Interviewer: A tyrosine on a loop of myelin associated glycoprotein sits ringed by the side chains of an 89-residue minibinder.

The target is: MIFLTALPLFWIMIAASRGGHWGAWMPSSISAFEGTCVSIPCRFDFPDELRPAVVHGVWYFNSPYPKNYPPVVFKSRTQVVHESFQGRSRLLGDLGLRNCTLLLSNLSPELGGKYYFRGDLGGYNQYTFSEHSVLDIIK

The starting binder is: MSDEEKEFELPNGFKLVIQGKFLFLYEARGDAKPPGELHLFAIYKLKEPVSDEKIVEVVKEYVEKHPKPGYDEVAEFMRENGVDVEIII

The predicted pose of the binder on its target:
């Protein structure tokens, strides 16, 4: 019987079944002055066994909008972003290193709101995280 | 204008929301944190009008048979079955 402490063995067996999990971490809120730049520090995780050669990512702004495009802030696959973010967003993080840190430049009041990240390894291996940062733009 | 949000529960933890020409496909995954919360699996945009019933039938058929579908494979199956879409995210 292998019980060093019964709890750790049980949790180890559960965790070892898949390795890592889909998860994301970023500040719940960030403040920045109008006309300046701000970064959204961001880390994410995905199951280790996937071992992707290339990791893609998408940042998007606020909730989906039935009447408009979902505002894409950054998209590594196509570089196509909503016009409000053209020339104003850059990924500082290396997605292959699970770093999703986003830089926003030339802030204006309409960029205030919620920012969400989606990790994309292709096919089924993608996740849009409910974790988000609320950007508050100060005059 | 239709202000109606049309939600459809699908097999294998999927949920489809149709609003205008946009299709929001959600999934509850057991390998995510927090567990039990729906995540946005994909957003598709209709290129041509299609009835809600047709869209639901086609997407339901695919996710029922493929519990771990690729978001691009769902789009391709829709296209093959008369639901012409563009992948948004």
């Amino acid at each position: 019987m292998i019980f060093l402490t019964a709890l750790p063995l049980f949790w180890i067996m559960i965790a070892a079944s898949r390795g890592g999990h889909w998860g994301a971490w970023m500040p719940s809120s960030i403040s920045a002055f109008e006309g300046t730049c701000v970064s959204i520090p961001c880390r994410f995780d995905f199951p280790d066994e996937l071992r992707p050669a290339v990791v893609h990512g998408v940042w998007y702004f606020n909730s989906p909008y039935p009447k408009n495009y979902p505002p894409v802030v950054f998209k590594s696959r196509t570089q196509v972003v909503h016009e409000s973010f053209q020339g104003r967003s850059r990924l500082l993080g290396d997605l292959g290193l699970r770093n999703c840190t986003l830089l926003l430049s030339n802030l204006s009041p309409e960029l205030g709101g919620k920012y969400y990240f989606r990790g994309d390894l292709g096919g089924y291996n993608q996740y849009t995280f409910s974790e988000h940062s609320v950007l508050d733009i100060i005059k | 204008m239709s202000d109606e949000e049309k939600e459809f529960e699908l097999p294998n933890g999927f949920k489809l929301v149709i609003q205008g020409k946009f299709l929001f496909l959600y999934e509850a995954r057991g390998d995510a944190k927090p567990p039990g919360e729906l995540h946005l699996f994909a957003i598709y945009k209709l290129k041509e009008p299609v009835s809600d019933e047709k869209i639901v039938e086609v997407v339901k058929e695919y996710v029922e048979k493929h519990p771990k579908p690729g978001y691009d494979e769902v789009a391709e199956f829709m296209r093959e079955n008369g639901v012409d879409v563009e992948i948004i995210i």

How do they meet?

Designer: That is the target's Tyr124, surrounded by binder Glu27, Arg29, Phe41, Lys68 and Pro69. Binder Leu40 hydrogen-bonds through its backbone to target Arg118 and Thr128, and the binder's last strand reaches target Tyr60 and Lys75. These structures and every edit's effect are computed predictions, not measurements.

Interviewer: What comes of changing binder glutamine 19 to methionine and glutamate 37 to lysine?

Designer: The variant ranks higher and becomes the current lead. Met19 gives up a faint contact with target Pro66, and position 37 still only grazes target Ser130. The contacts don't explain the gain or single out either edit.

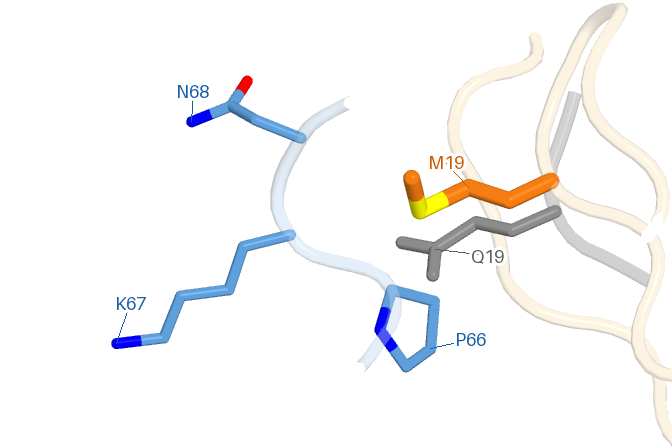
Glutamine 19 to methionine near target Pro66, Lys67 and Asn68, with the old side chain gray, the new orange and target residues blue. These views use one predicted model apiece and draw its polar contacts as dashes; the description keeps to bonds found in a majority of the models.

Interviewer: And binder arginine 29 to proline?

Designer: It ranks far lower, with no reliable placement on the target. Arg29 lies against target Tyr124 and hydrogen-bonds to the backbone of target Gln126. Proline probably lacks the reach, and cannot donate that bond.

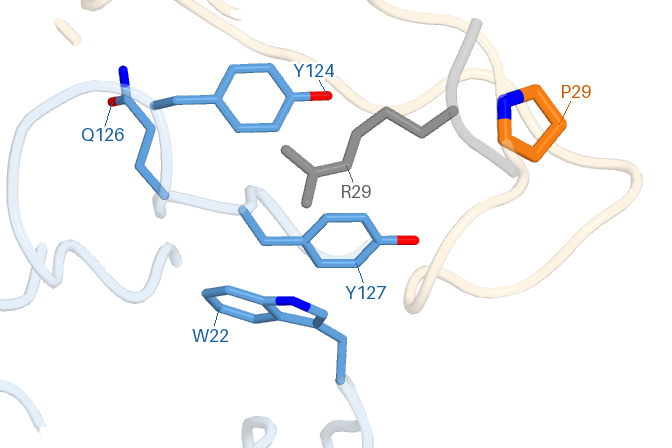
Arginine 29 to proline, with target Trp22, Tyr124, Gln126 and Tyr127.

Interviewer: What about phenylalanine 22 to leucine with arginine 29 to lysine?

Designer: Predicted binding is much weaker. Leu22 still meets target Tyr69, but Lys29 rests on target Tyr127 in place of arginine's contacts. Positive charge alone may not suffice there, though either edit could be responsible.

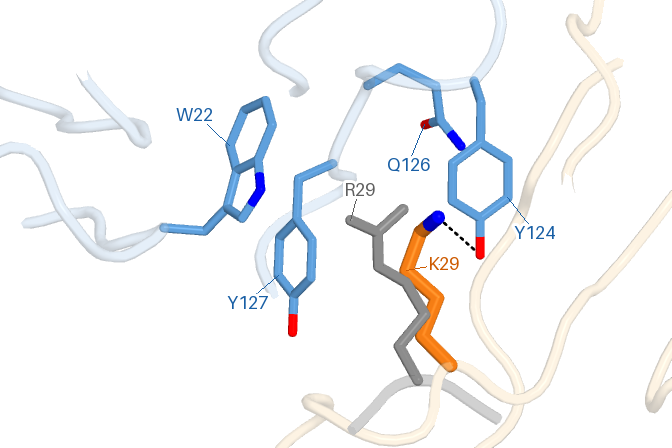
Arginine 29 to lysine, with target Tyr124, Gln126 and Tyr127.

Interviewer: Binder proline 69 to threonine?

Designer: It comes out far behind in the prediction. Proline's ring lies against target Tyr124, whereas threonine hardly reaches it, and binder Glu27 loses its hold on that tyrosine too. The rigid ring may organize this pocket.

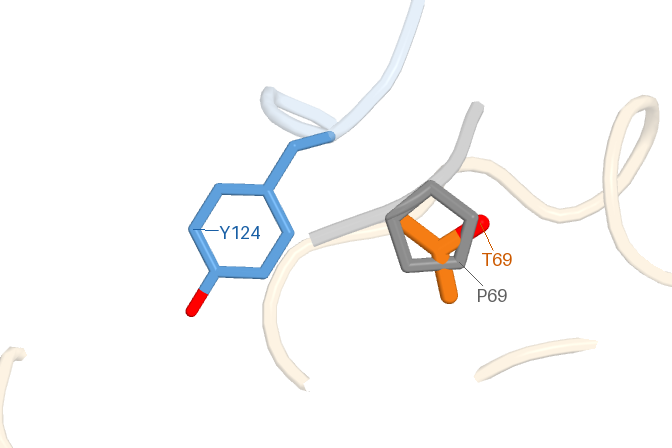
Proline 69 to threonine beside target Tyr124.

Interviewer: Next door, glycine 70 to methionine?

Designer: Predicted binding is sharply reduced. Glycine skims target Gly123 and Tyr124. Methionine presses on Gly123, but the binder shifts and loses hydrogen bonds to target Arg77, Gln126 and Tyr127, suggesting little room for bulk.

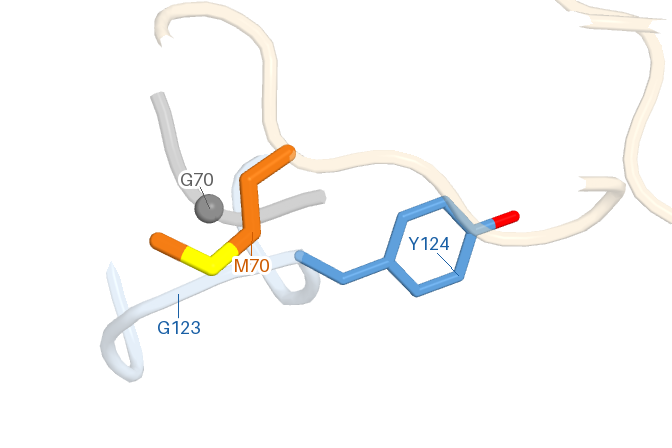
Glycine 70 to methionine beside target Gly123 and Tyr124.

Interviewer: How does isoleucine 89 to valine fare, at the binder's tip?

Designer: It ranks lower. Isoleucine covers target Val58 and Tyr60; valine keeps Tyr60 and meets target Arg118 but leaves Val58. One carbon smaller, it probably fills this hydrophobic patch less well.

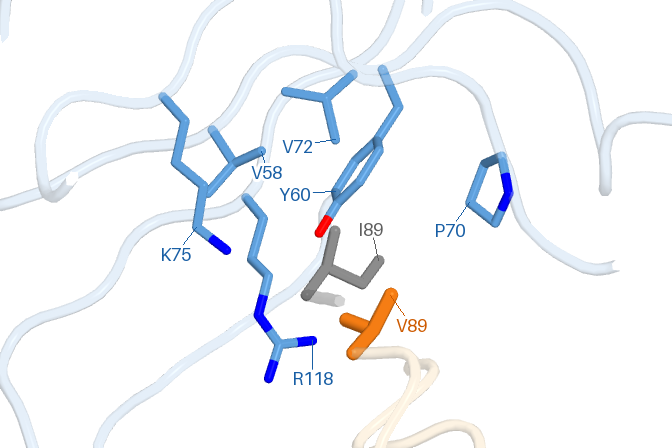
Isoleucine 89 to valine, with target Val58, Tyr60 and Arg118.

Interviewer: And glutamate 27 to serine?

Designer: Predicted binding is weaker. From the binder's third strand, glutamate both touches target Tyr124 and hydrogen-bonds to it. Serine, apparently too short, keeps only a glancing contact, and the binder shifts.

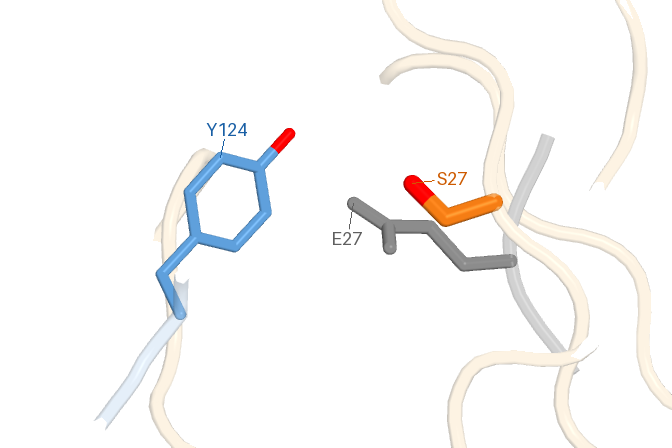
Glutamate 27 to serine beside target Tyr124.

Interviewer: Back at the tip, isoleucine 89 to arginine?

Designer: That ranks far lower, and no dependable pose emerges. A long, charged side chain presumably suits target Val58 and Tyr60 poorly, especially with the target's positive Lys75 and Arg118 nearby.

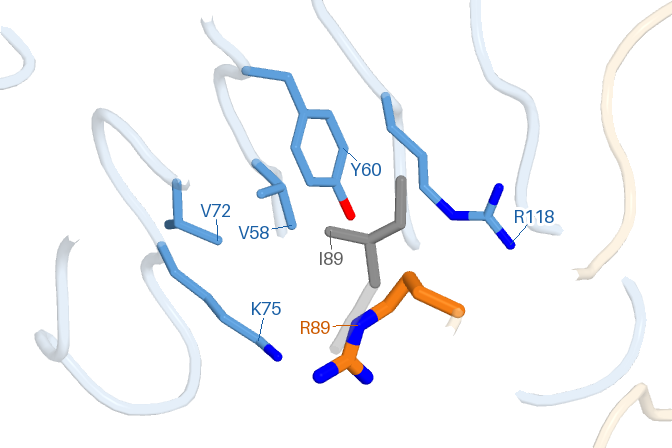
Isoleucine 89 to arginine, with target Val58, Tyr60, Lys75 and Arg118.

Interviewer: What of glutamate 5 to isoleucine with tyrosine 26 to leucine?

Designer: The pair is predicted to destabilize the complex. Neither binder position holds a lasting target contact before or after, so the contacts leave this unexplained.

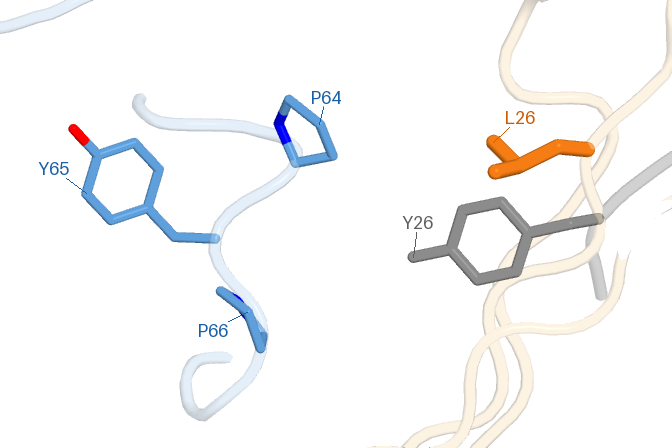
Tyrosine 26 to leucine, with target Pro64, Tyr65 and Pro66.

Interviewer: Suppose we return lysine 37 to glutamate?

Designer: It comes out behind in the prediction, although glutamate turns a faint contact with target Ser130 into a hydrogen bond. This isolates Lys37 as helpful alongside binder Met19, for reasons the contacts don't reveal. An added hydrogen bond need not improve a design.

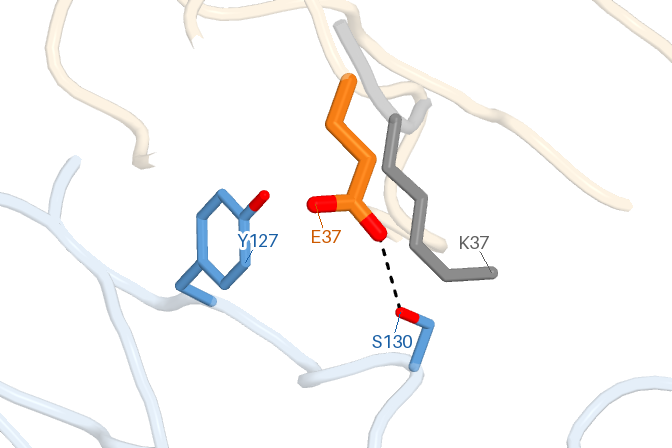
Lysine 37 to glutamate near target Tyr127 and Ser130, with the old binder laid onto the new pose.

Interviewer: In the binder's second helix, tyrosine 71 to threonine?

Designer: Predicted binding is improved, making this the current lead. Tyrosine hydrogen-bonds to target Arg77 and Asp120 and leans on target Gln126; threonine trades all that for a hydrogen bond to Gln126. A small polar group may fit more easily beside this part of the target.

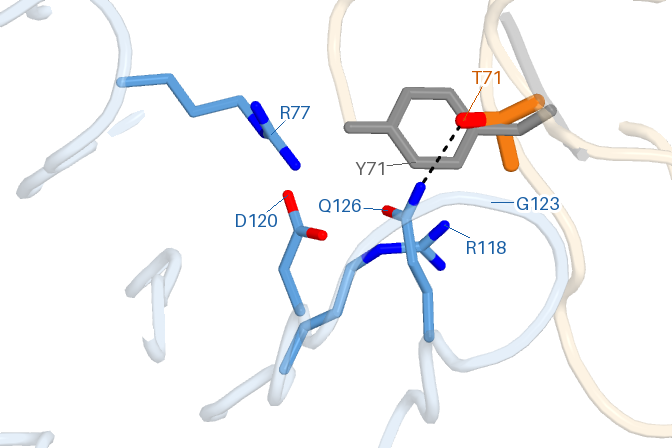
Tyrosine 71 to threonine, with target Arg77, Asp120 and Gln126.

Interviewer: In its last strand, isoleucine 88 to tyrosine?

Designer: The edit is predicted to stabilize the complex and joins the current lead. Tyrosine keeps isoleucine's backbone hydrogen bond to target Lys75, settles against target Tyr69, Pro70 and Val72, and hydrogen-bonds to the backbone of the latter two. A ring tipped with a hydroxyl seems to suit a loop offering both nonpolar surface and exposed backbone.

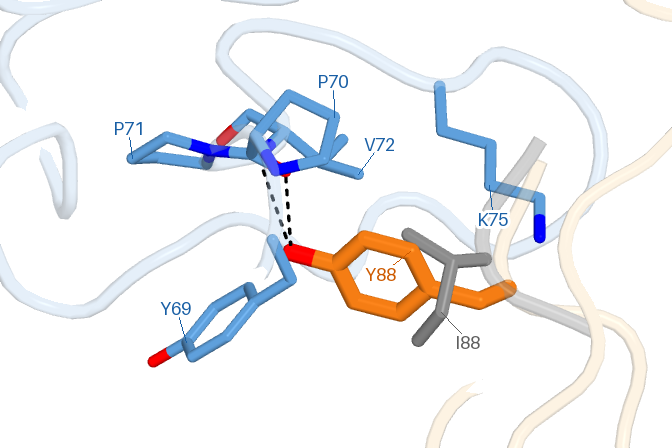
Isoleucine 88 to tyrosine, with target Tyr69, Pro70, Val72 and Lys75.

Interviewer: What does alanine 32 to histidine do?

Designer: It ranks lower. Histidine hydrogen-bonds to target Tyr127, which alanine only brushes, but binder Arg29 leaves that ring and binder Lys33 loses its bond to the backbone of target Trp22. The larger residue may disturb its own loop.

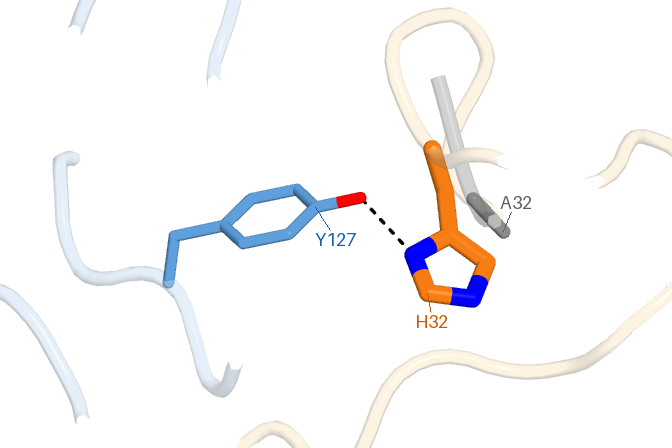
Alanine 32 to histidine beside target Tyr127.

Interviewer: And glutamate 27 to lysine together with alanine 32 to histidine?

Designer: Predicted binding is far weaker. Lys27 touches target Tyr124 without glutamate's hydrogen bond, and His32 rests on target Tyr127, which loses contacts with binder Arg29 and Asp31. The drop exceeds that for histidine alone, implicating the lysine.

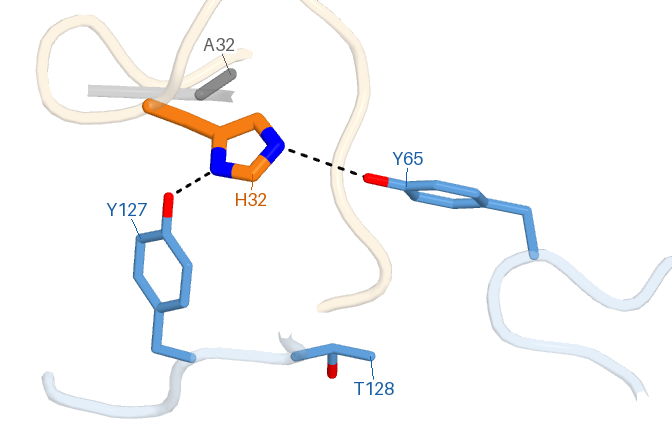
Alanine 32 to histidine, with target Tyr65, Tyr127 and Thr128.

Interviewer: Glutamate 27 to lysine by itself?

Designer: It also ranks far lower. Contact with target Tyr124 survives, but the hydrogen bond goes, as do the binder's backbone bonds to target Tyr127. Taken with serine, this suggests position 27 needs an acceptor long enough to reach Tyr124.

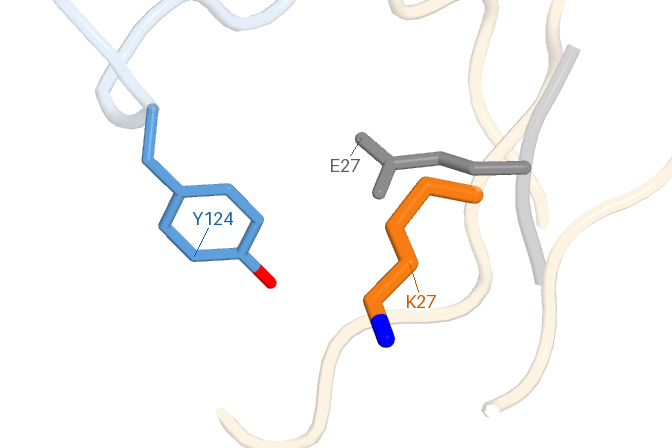
Glutamate 27 to lysine beside target Tyr124.

Interviewer: How about arginine 29 to proline with lysine 33 to alanine?

Designer: The variant falls far behind in the prediction, and its pose is uncertain. In the current lead, Arg29 spans target Tyr124 and Tyr127, while Lys33 bonds to target Trp22, Tyr127 and Ser130. Proline alone is costly in an earlier variant, so alanine's share is unknown.

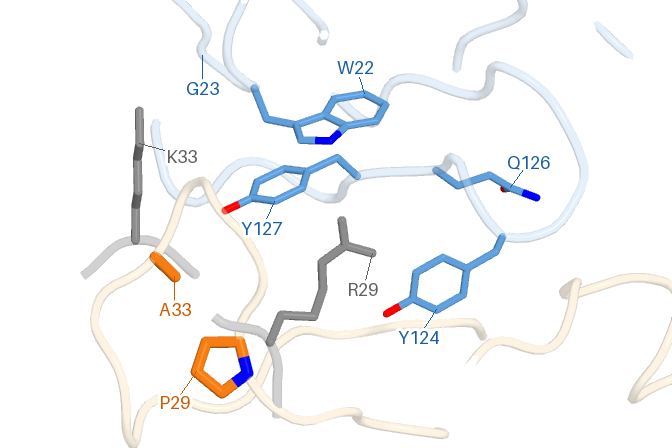
Arginine 29 to proline and lysine 33 to alanine, laid onto the earlier design's pose, with target Trp22, Tyr124 and Tyr127.

Interviewer: Further along that loop, glycine 36 to proline?

Designer: Predicted binding is greatly reduced. Glycine has no stable target contact; proline meets target Tyr127, but binder Asp31 and Lys33 lose their backbone bonds to it. The loop may need a shape that proline cannot adopt.

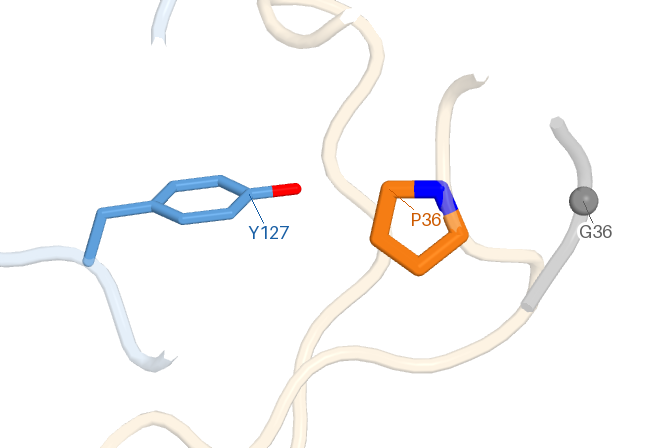
Glycine 36 to proline near target Tyr127, with the old binder laid onto the new pose.

Interviewer: And glutamate 57 to lysine, in the binder's first helix?

Designer: Predicted binding is essentially unchanged, so the current lead stays. Neither residue steadily touches the target, probably why reversing the charge matters little.

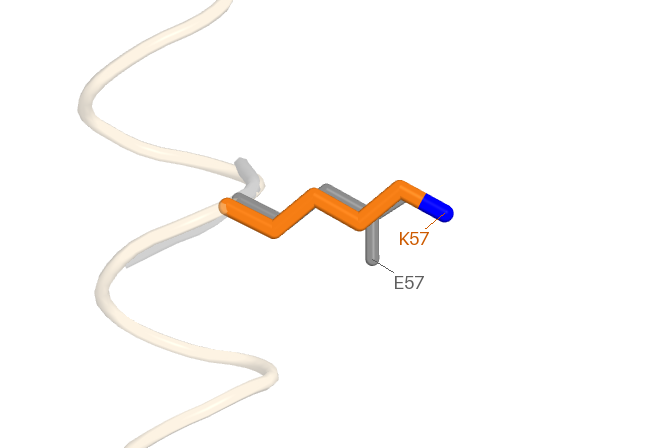
Glutamate 57 to lysine, with no target residue close enough to draw.

Interviewer: Which design is best overall?

Designer: The one carrying glutamine 19 to methionine, glutamate 37 to lysine, tyrosine 71 to threonine and isoleucine 88 to tyrosine. It ranks far higher than the start, with a confidently predicted interface.

Its sequence is: MSDEEKEFELPNGFKLVIMGKFLFLYEARGDAKPPGKLHLFAIYKLKEPVSDEKIVEVVKEYVEKHPKPGTDEVAEFMRENGVDVEIYI

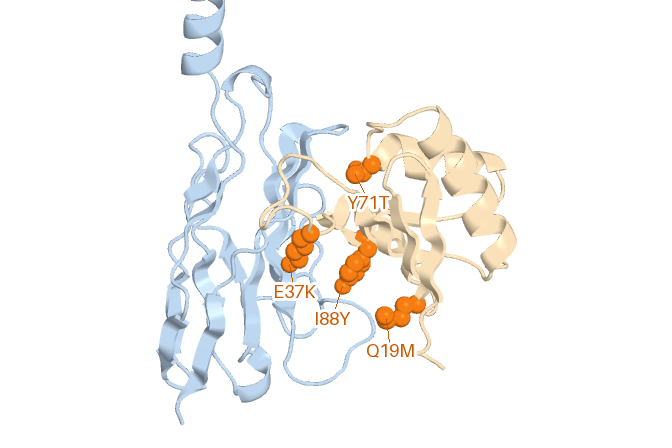
The whole final complex, target pale blue and binder pale orange, with side chains that differ from the start as orange spheres.

Interviewer: So what does this target want from a binder?

Designer: The predictions favor enclosing target Tyr124 with a long hydrogen-bond acceptor at binder position 27, arginine at 29 and proline at 69, with glycine at 70 and a small polar residue at 71 alongside. Backbone bonds carry much of the rest, from binder Asp31 and Lys33 to target Tyr127, and from binder Leu40 to target Arg118 and Thr128.

On the binder's last strand, they favor tyrosine at 88 against the target loop around Pro70, and a hydrophobic residue of isoleucine's size at 89 against target Tyr60. Lysine is preferred to glutamate at binder position 37. They disfavor proline at binder positions 29 and 36, bulk at 32 and 70, and positive charge at 27 and 89, and they warn against gaining one contact at the expense of the hydrogen bonds around it.